# Fitting a nanobody to a CENP-V/GFA domain

The target is a CENP-V/GFA domain-containing protein from Rhodobacterales: MSELRTGGCLCGAVRFSARVEAGLQACHCRQCQQWTGGGPLFVAHVAEMQITQGEDALHSYHASHWGERITCATCGSTLWWKMQGKPTRGVAAGLLDDQAGLTVTEEIFVDYRPDWLPAFEGATQSTEAQEEAKLRAYLEREST

The starting binder is a 112-residue nanobody: EVQLVESGGGLVQAGGSLRLSCVASGIDIGKYESAWYRQPPGNERDWVATILWSITLYADSVKGRFTVSRDNAKNTLYLQMNSLEPEDTATYYCWDQNGNIWGQGTLVTVSS

This is the structural model for those sequences.
Amino acid sequence: MSELRTGGCLCGAVRFSARVEAGLQACHCRQCQQWTGGGPLFVAHVAEMQITQGEDALHSYHASHWGERITCATCGSTLWWKMQGKPTRGVAAGLLDDQAGLTVTEEIFVDYRPDWLPAFEGATQSTEAQEEAKLRAYLEREST
Amino acid sequence: EVQLVESGGGLVQAGGSLRLSCVASGIDIGKYESAWYRQPPGNERDWVATILWSITLYADSVKGRFTVSRDNAKNTLYLQMNSLEPEDTATYYCWDQNGNIWGQGTLVTVSS
Repeated sequence: MSELRTGGCLCGAVRFSARVEAGLQACHCRQCQQWTGGGPLFVAHVAEMQITQGEDALHSYHASHWGERITCATCGSTLWWKMQGKPTRGVAAGLLDDQAGLTVTEEIFVDYRPDWLPAFEGATQSTEAQEEAKLRAYLEREST
Repeated sequence: EVQLVESGGGLVQAGGSLRLSCVASGIDIGKYESAWYRQPPGNERDWVATILWSITLYADSVKGRFTVSRDNAKNTLYLQMNSLEPEDTATYYCWDQNGNIWGQGTLVTVSS
């Protein structure tokens, strides 16, 4: 179930509110590992996100024409991934003020999980090939 | 040294075809996204086509006429351009996400 939660970057320049799903996704892809510098990106799936402070303090890295990685321009905090032209965002779970009730329920790109990082017990797992299949299905729905 | 080198541009009549190549060195092309962009004279760089895994995406203006592909064994990205129109005149750049790197570009001129 989703609940309204608040969060922000390390320095406080960026603040937001969003409706947050309780299940977290751990993304082990190489870009997420490089971007976090500490392992997977722990993604909170959100709806109804509003930037309540610091919209002008966002830095966008355009890794492709359709996706961006957003950081705080002041402190460098990892904030969220977003799809260009869509409301969809994956928010770094560590930004949330209140993390009660959140659990890691899935791991994706598990073929890239480094040997030094153990898996999350009870989480579902998907490989790169399985994530490719999901993206293909999504794109087919968008084109219809 | 990490480098992308485009080739295959030139002058072609409307309705013609060209195949662009982009050879990568110093990085392994193909694990992440690769793309073609183009910059028409006097304009900003526009996205043309993307390949990620086996998935290809195209700008509306080129769908059905252009095909992006890559050959990981040759470390090369390709753009097959068919049914070329004068509006396709531009410098074409390849880009690879694995190095966040651009080639120097290859000029395509389509005459009517």

The target site includes a loop from Tyr61 to Trp66, a helical face from Glu128 to Leu139 with Phe109 nearby, and a helical patch around Gln31. The binder meets it mainly through its three binding loops, CDR1 to CDR3. Numbering runs sequentially along each chain, without an antibody scheme.

Nothing here is measured: every structure and outcome is predicted.

## CDR2 and the helical face

Does p.Trp53Met with p.Leu57Ile make a worse binder than the starting design?

Prediction: Yes, it binds worse. Originally, binder Trp53 lies against target Phe109 and the helix and hydrogen-bonds to Glu128, while binder Leu57 touches target Leu139. The variant cannot be placed reliably, so its contacts are unknown.

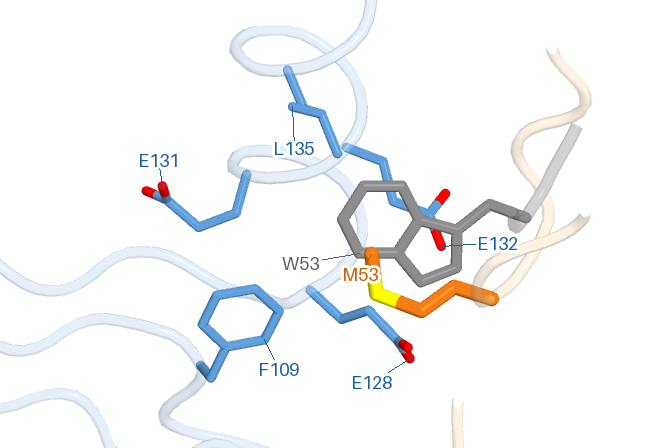
The p.Trp53Met swap near target Phe109, Glu128 and Leu135, with the old side chain gray, the new one orange and target residues blue. The close-ups each come from a single predicted structure, whose polar contacts are dashed; the text follows the consensus of the predictions, so the two can differ.

Do p.Glu33His, p.Leu52Phe, p.Ile55Arg and p.Asn100Tyr together hurt or help?

Prediction: They hurt badly. The replaced residues touch target Ser64, Trp66, Leu135 with Arg136, and Tyr61, respectively. The new pose is uncertain, though binder Arg55 may repel target Arg136.

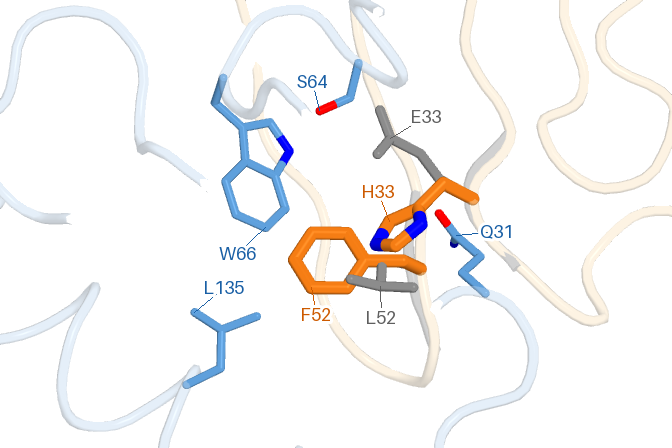
The p.Glu33His and p.Leu52Phe swaps, laid onto the earlier pose near target Ser64 and Trp66.

How does p.Ser54Arg with p.Ile55Val fare?

Prediction: Far worse. Binder Ser54 hydrogen-bonds to target Glu132 and Arg136, and a long arginine may not fit there. Valine also shortens the side chain facing target Leu135. No dependable pose separates these explanations.

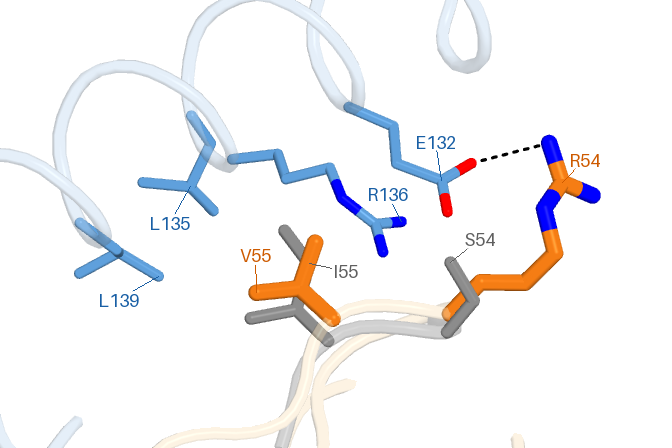
The p.Ile55Val and p.Ser54Arg swaps near target Glu132, Leu135 and Arg136.

What effect does p.Ser54Asp with p.Leu57Gln have?

Prediction: None, roughly, so the starting design stays. Binder Asp54 forms a salt bridge with target Arg136 but sits near negatively charged Glu132, and these effects may cancel. Binder Gln57 keeps contact with target Leu139 and also reaches Trp66.

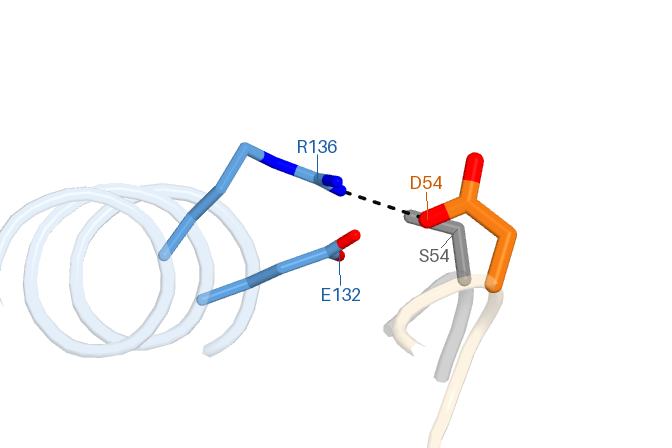
The p.Ser54Asp swap beside target Glu132 and Arg136.

## CDR3, CDR2 and the target loop

What happens to binding with p.Lys31Glu, p.Thr56Gly, p.Gly99Arg and p.Asn100Asp?

Prediction: It likely goes up, making this the best design so far. Binder Asp100 keeps asparagine's hydrogen bond to target Tyr61, the other new residues make no lasting contact, and some contacts elsewhere disappear. The contacts do not explain the gain.

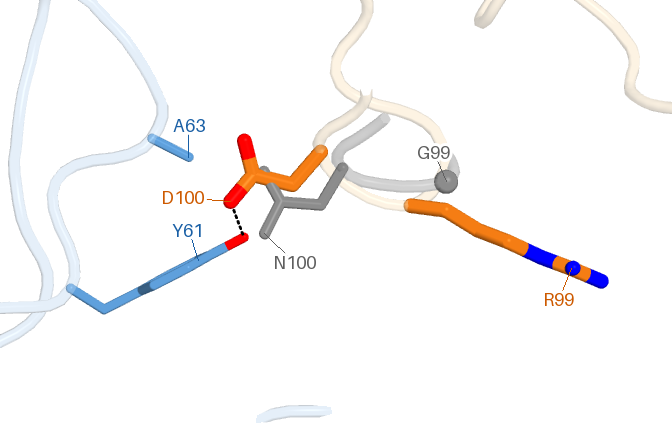
The p.Asn100Asp and p.Gly99Arg swaps with target Tyr61 and Ala63.

If this design acquires p.Leu52Ile, p.Trp53Ala, p.Ser54Ala and p.Ile55Leu, which way does binding move?

Prediction: Sharply downward, most likely. The variant has no trustworthy pose. The alanines remove the ring covering target Phe109 and the hydroxyl facing Glu132 and Arg136, which is a plausible cost.

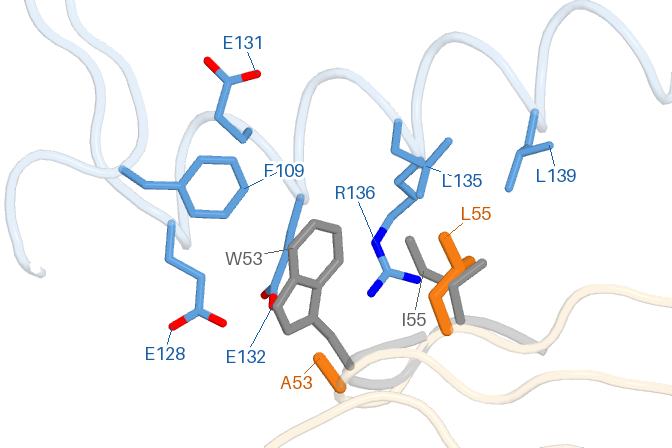
The p.Trp53Ala and p.Ile55Leu swaps near target Phe109, Glu132 and Leu135.

Do p.Gly56Thr, p.Leu57Lys, p.Asn98Arg and p.Asp100Asn make a worse binder than the best design so far?

Prediction: Yes, far worse. Binder Leu57 rests against target Trp66 and Leu139, a greasy patch that may suit charged lysine poorly. With four swaps and an unresolved pose, that remains a guess.

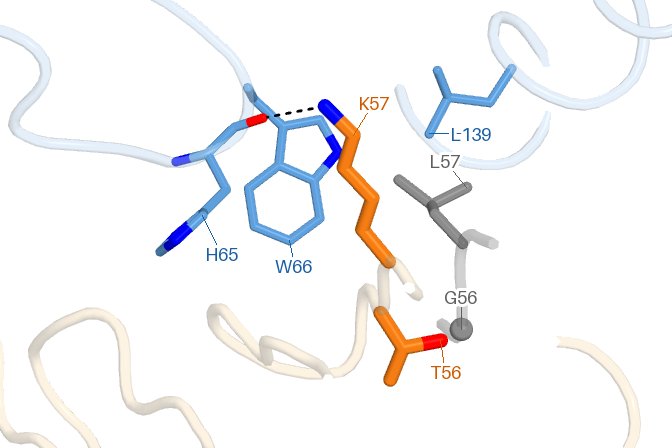
The p.Leu57Lys and p.Gly56Thr swaps with target His65, Trp66 and Leu139.

Do p.Glu33His, p.Thr50Tyr, p.Trp53Tyr and p.Asp100Leu hurt or help?

Prediction: They hurt greatly. Leucine cannot keep binder Asp100's side-chain hydrogen bond to target Tyr61, and binder Tyr50 might crowd target Trp66, which threonine only brushes. The pose is too uncertain to confirm either idea.

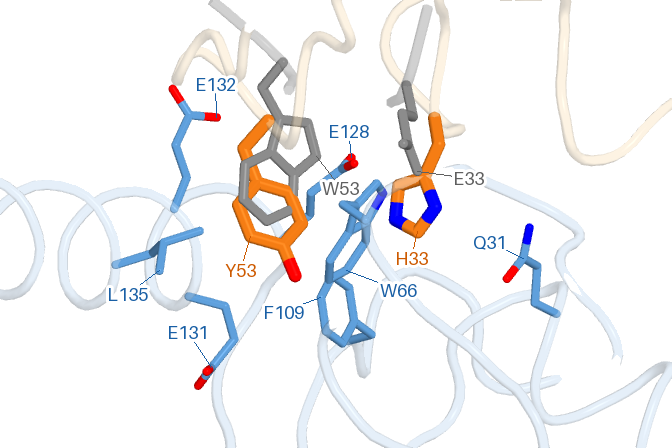
The p.Trp53Tyr and p.Glu33His swaps with target Trp66, Phe109 and Glu128.

How does the variant with p.Leu52Phe, p.Trp53Arg, p.Leu57Phe and p.Asp100Trp fare?

Prediction: Much worse. Both binder leucines touching target Trp66 become rings, and a charge replaces the tryptophan beside target Phe109. Crowding is possible, but no clear pose emerges.

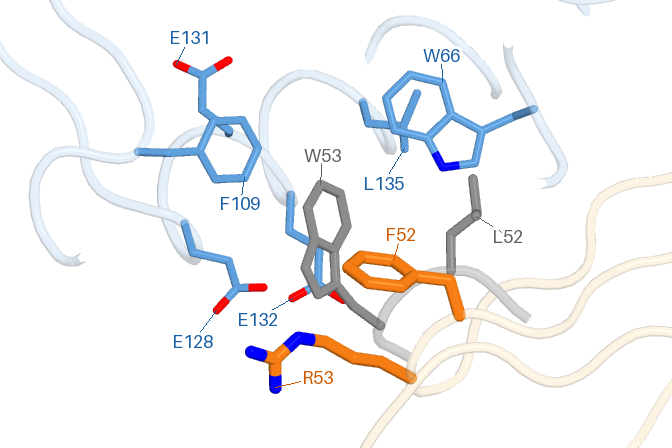
The p.Trp53Arg and p.Leu52Phe swaps near target Trp66, Phe109 and Leu135.

What follows from p.Trp53Met with p.Asn98Arg?

Prediction: Improvement, and both swaps carry forward. Binder Met53 still touches target Phe109, Glu128 and Glu132, without tryptophan's hydrogen bond. Binder Arg98 hydrogen-bonds through its backbone to target Tyr61 and His62, whereas asparagine has no lasting contact. Meanwhile binder Asp100 releases target Tyr61, suggesting that CDR3 settles differently. Neither swap can claim the gain alone.

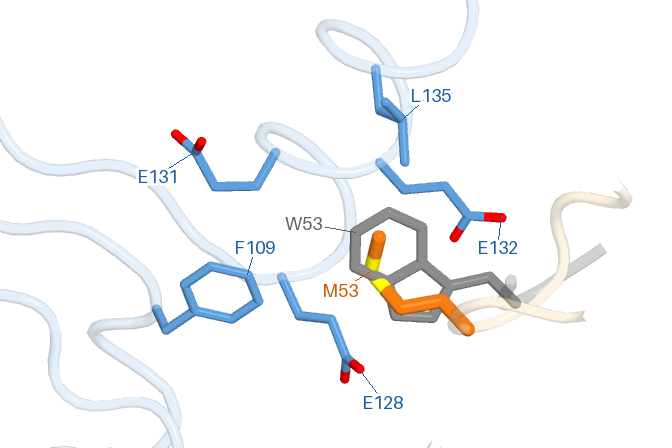
The p.Trp53Met swap near target Phe109, Glu128 and Glu132.

What happens to binding with p.Thr50Asn and p.Ile55Leu?

Prediction: It likely falls steeply. Binder Leu55 keeps isoleucine's partners, and Asn50 newly grazes target Ser64 and Trp66. Hydrogen bonds from binder Ser54 to target Arg136 and from binder Gln97 to target His62 vanish, though other contacts form.

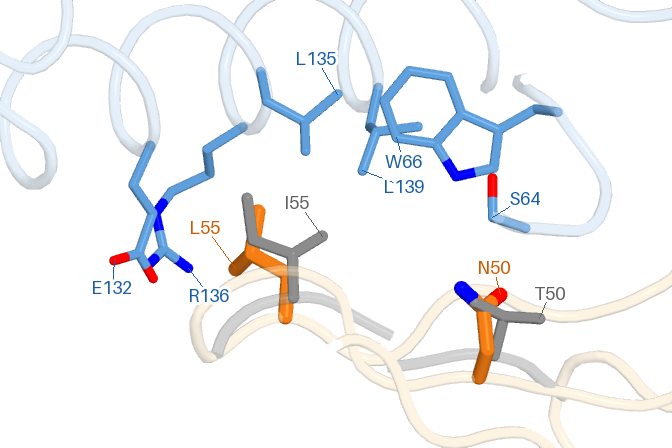
The p.Ile55Leu and p.Thr50Asn swaps with target Ser64, Trp66 and Arg136.

If the best design so far instead acquires p.Ile55Leu and p.Leu57Ile, where does binding move?

Prediction: Probably nowhere, and neither swap is kept. Both side chains hold their contacts, and binder Leu55 adds target Leu139. The bond from binder Ser54 to target Arg136 disappears again, which points tentatively to p.Thr50Asn as the previous variant's problem.

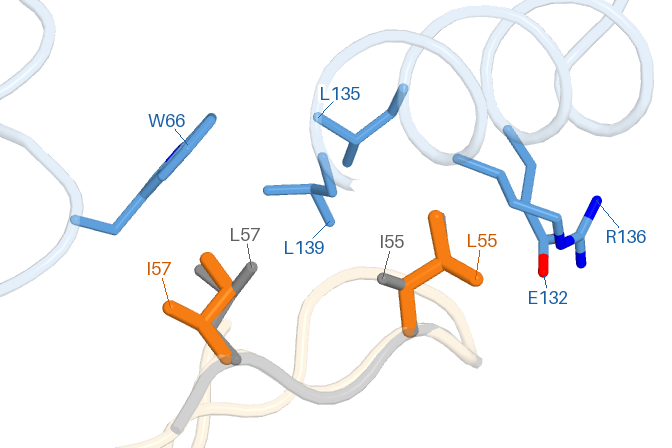
The p.Ile55Leu and p.Leu57Ile swaps near target Trp66, Leu135 and Leu139.

## CDR1 and the neighboring loops

Do p.Glu31Lys, p.Met53Trp, p.Ser54Thr and p.Arg98Asn make a worse binder?

Prediction: Yes, it binds worse. Binder Trp53 regains its broad contacts and Thr54 keeps serine's hydrogen bonds. However, binder position 31 loses target Tyr112, and binder positions 97 and 98 give up their bonds to target His62. These losses may outweigh the returning ring.

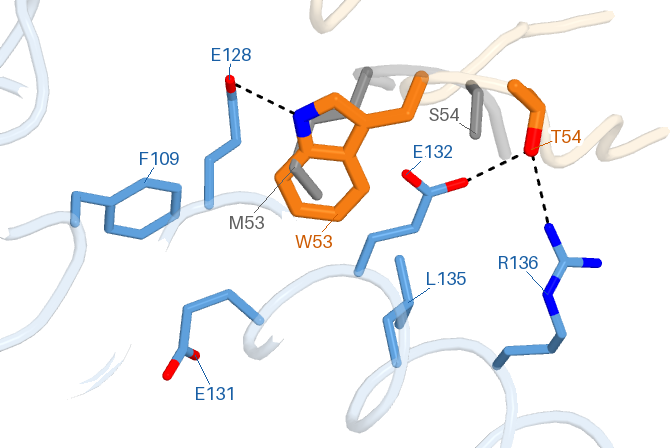
The p.Met53Trp and p.Ser54Thr swaps near target Phe109, Glu132 and Arg136.

What comes of p.Glu31Tyr, p.Tyr32Asp, p.Ser34Leu and p.Leu52Ile?

Prediction: Improvement, and all four are kept. Binder Tyr31 trades target Tyr112 for Arg30, Gln31 and Gln34, hydrogen-bonding to both glutamines. It seems to take over from binder Tyr32, whose replacement only skims that patch. Binder Ile52 still meets target Trp66, and binder Leu34 stays off the target. The relocated ring is a plausible contributor, though it is not tested alone.

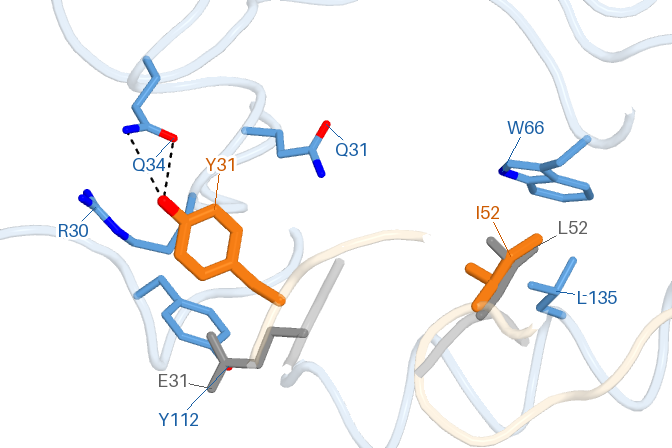
The p.Glu31Tyr and p.Leu52Ile swaps with target Arg30, Gln31, Gln34 and Trp66.

How does p.Ser54Gly with p.Arg99His fare?

Prediction: Far worse. Glycine loses serine's hydrogen bonds to target Glu132 and Arg136 and may loosen CDR2. Binder position 99 gives up only a faint contact with target His62, while binder Tyr31 loses its backbone bond to target Gln31.

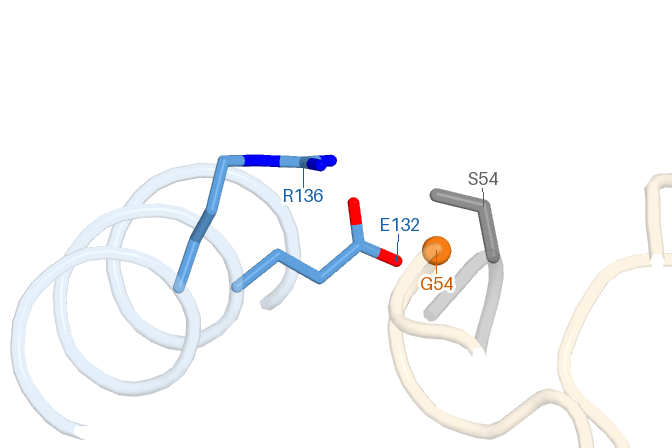
The p.Ser54Gly swap beside target Glu132 and Arg136.

What results from p.Tyr31Arg, p.Ile52Val, p.Ile55His and p.Asp100Gly?

Prediction: Decline, and a large one. Arginine replaces the ring beside positively charged target Arg30, and histidine replaces a greasy contact with target Leu135. Both may be mismatches, but the variant's placement is uncertain.

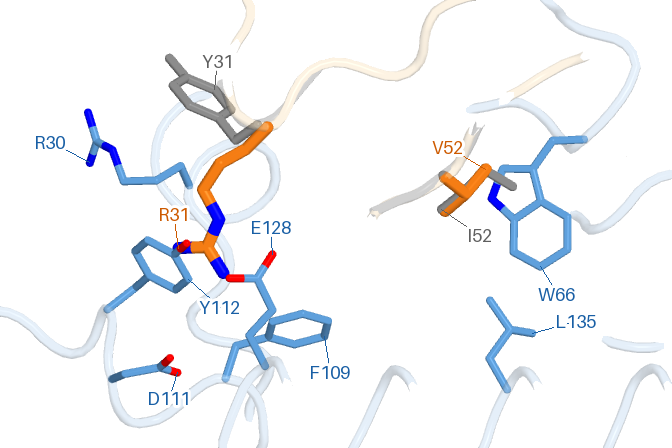
The p.Tyr31Arg and p.Ile52Val swaps, laid onto the earlier pose with target Arg30, Trp66 and Tyr112.

## The whole interface

The overall best is the variant that adds p.Glu31Tyr, p.Tyr32Asp, p.Ser34Leu and p.Leu52Ile: EVQLVESGGGLVQAGGSLRLSCVASGIDIGYDELAWYRQPPGNERDWVATIIMSIGLYADSVKGRFTVSRDNAKNTLYLQMNSLEPEDTATYYCWDQRRDIWGQGTLVTVSS

It also inherits Met53, Gly56, Arg98, Arg99 and Asp100. It is predicted to bind far better than the start, with a confidently modelled interface.

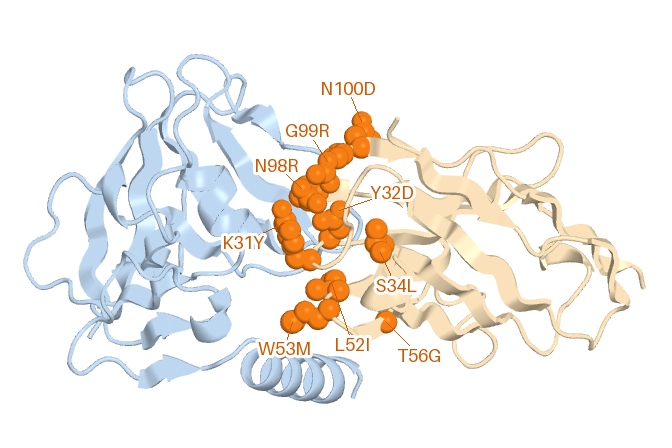
The final complex, with the target pale blue, the binder pale orange and side chains that differ from the start as orange spheres.

Along the target's helical face and Trp66, the predictions favor moderately sized hydrophobic side chains at binder positions 52, 53, 55 and 57. They also favor a small hydrogen-bonding residue at binder position 54, facing target Glu132 and Arg136, and a tyrosine at binder position 31 against the target's Arg30, Gln31 and Gln34.

At the target loop, binder Gln97 and Arg98 hold target Tyr61 and His62 largely through backbone hydrogen bonds, so loop shape may matter as much as side chains. Binder Trp95 and Asp100 flank target His62, binder Glu33 bonds to target Ser64, and the framework aromatics Tyr37 and Trp47 meet target His65.

The predictions disfavor variants with arginine, alanine or glycine at binder position 54, positive charge at 55 or 57, phenylalanine at 52, or tyrosine or asparagine at 50. Every variant combines swaps, so each of these preferences remains an inference.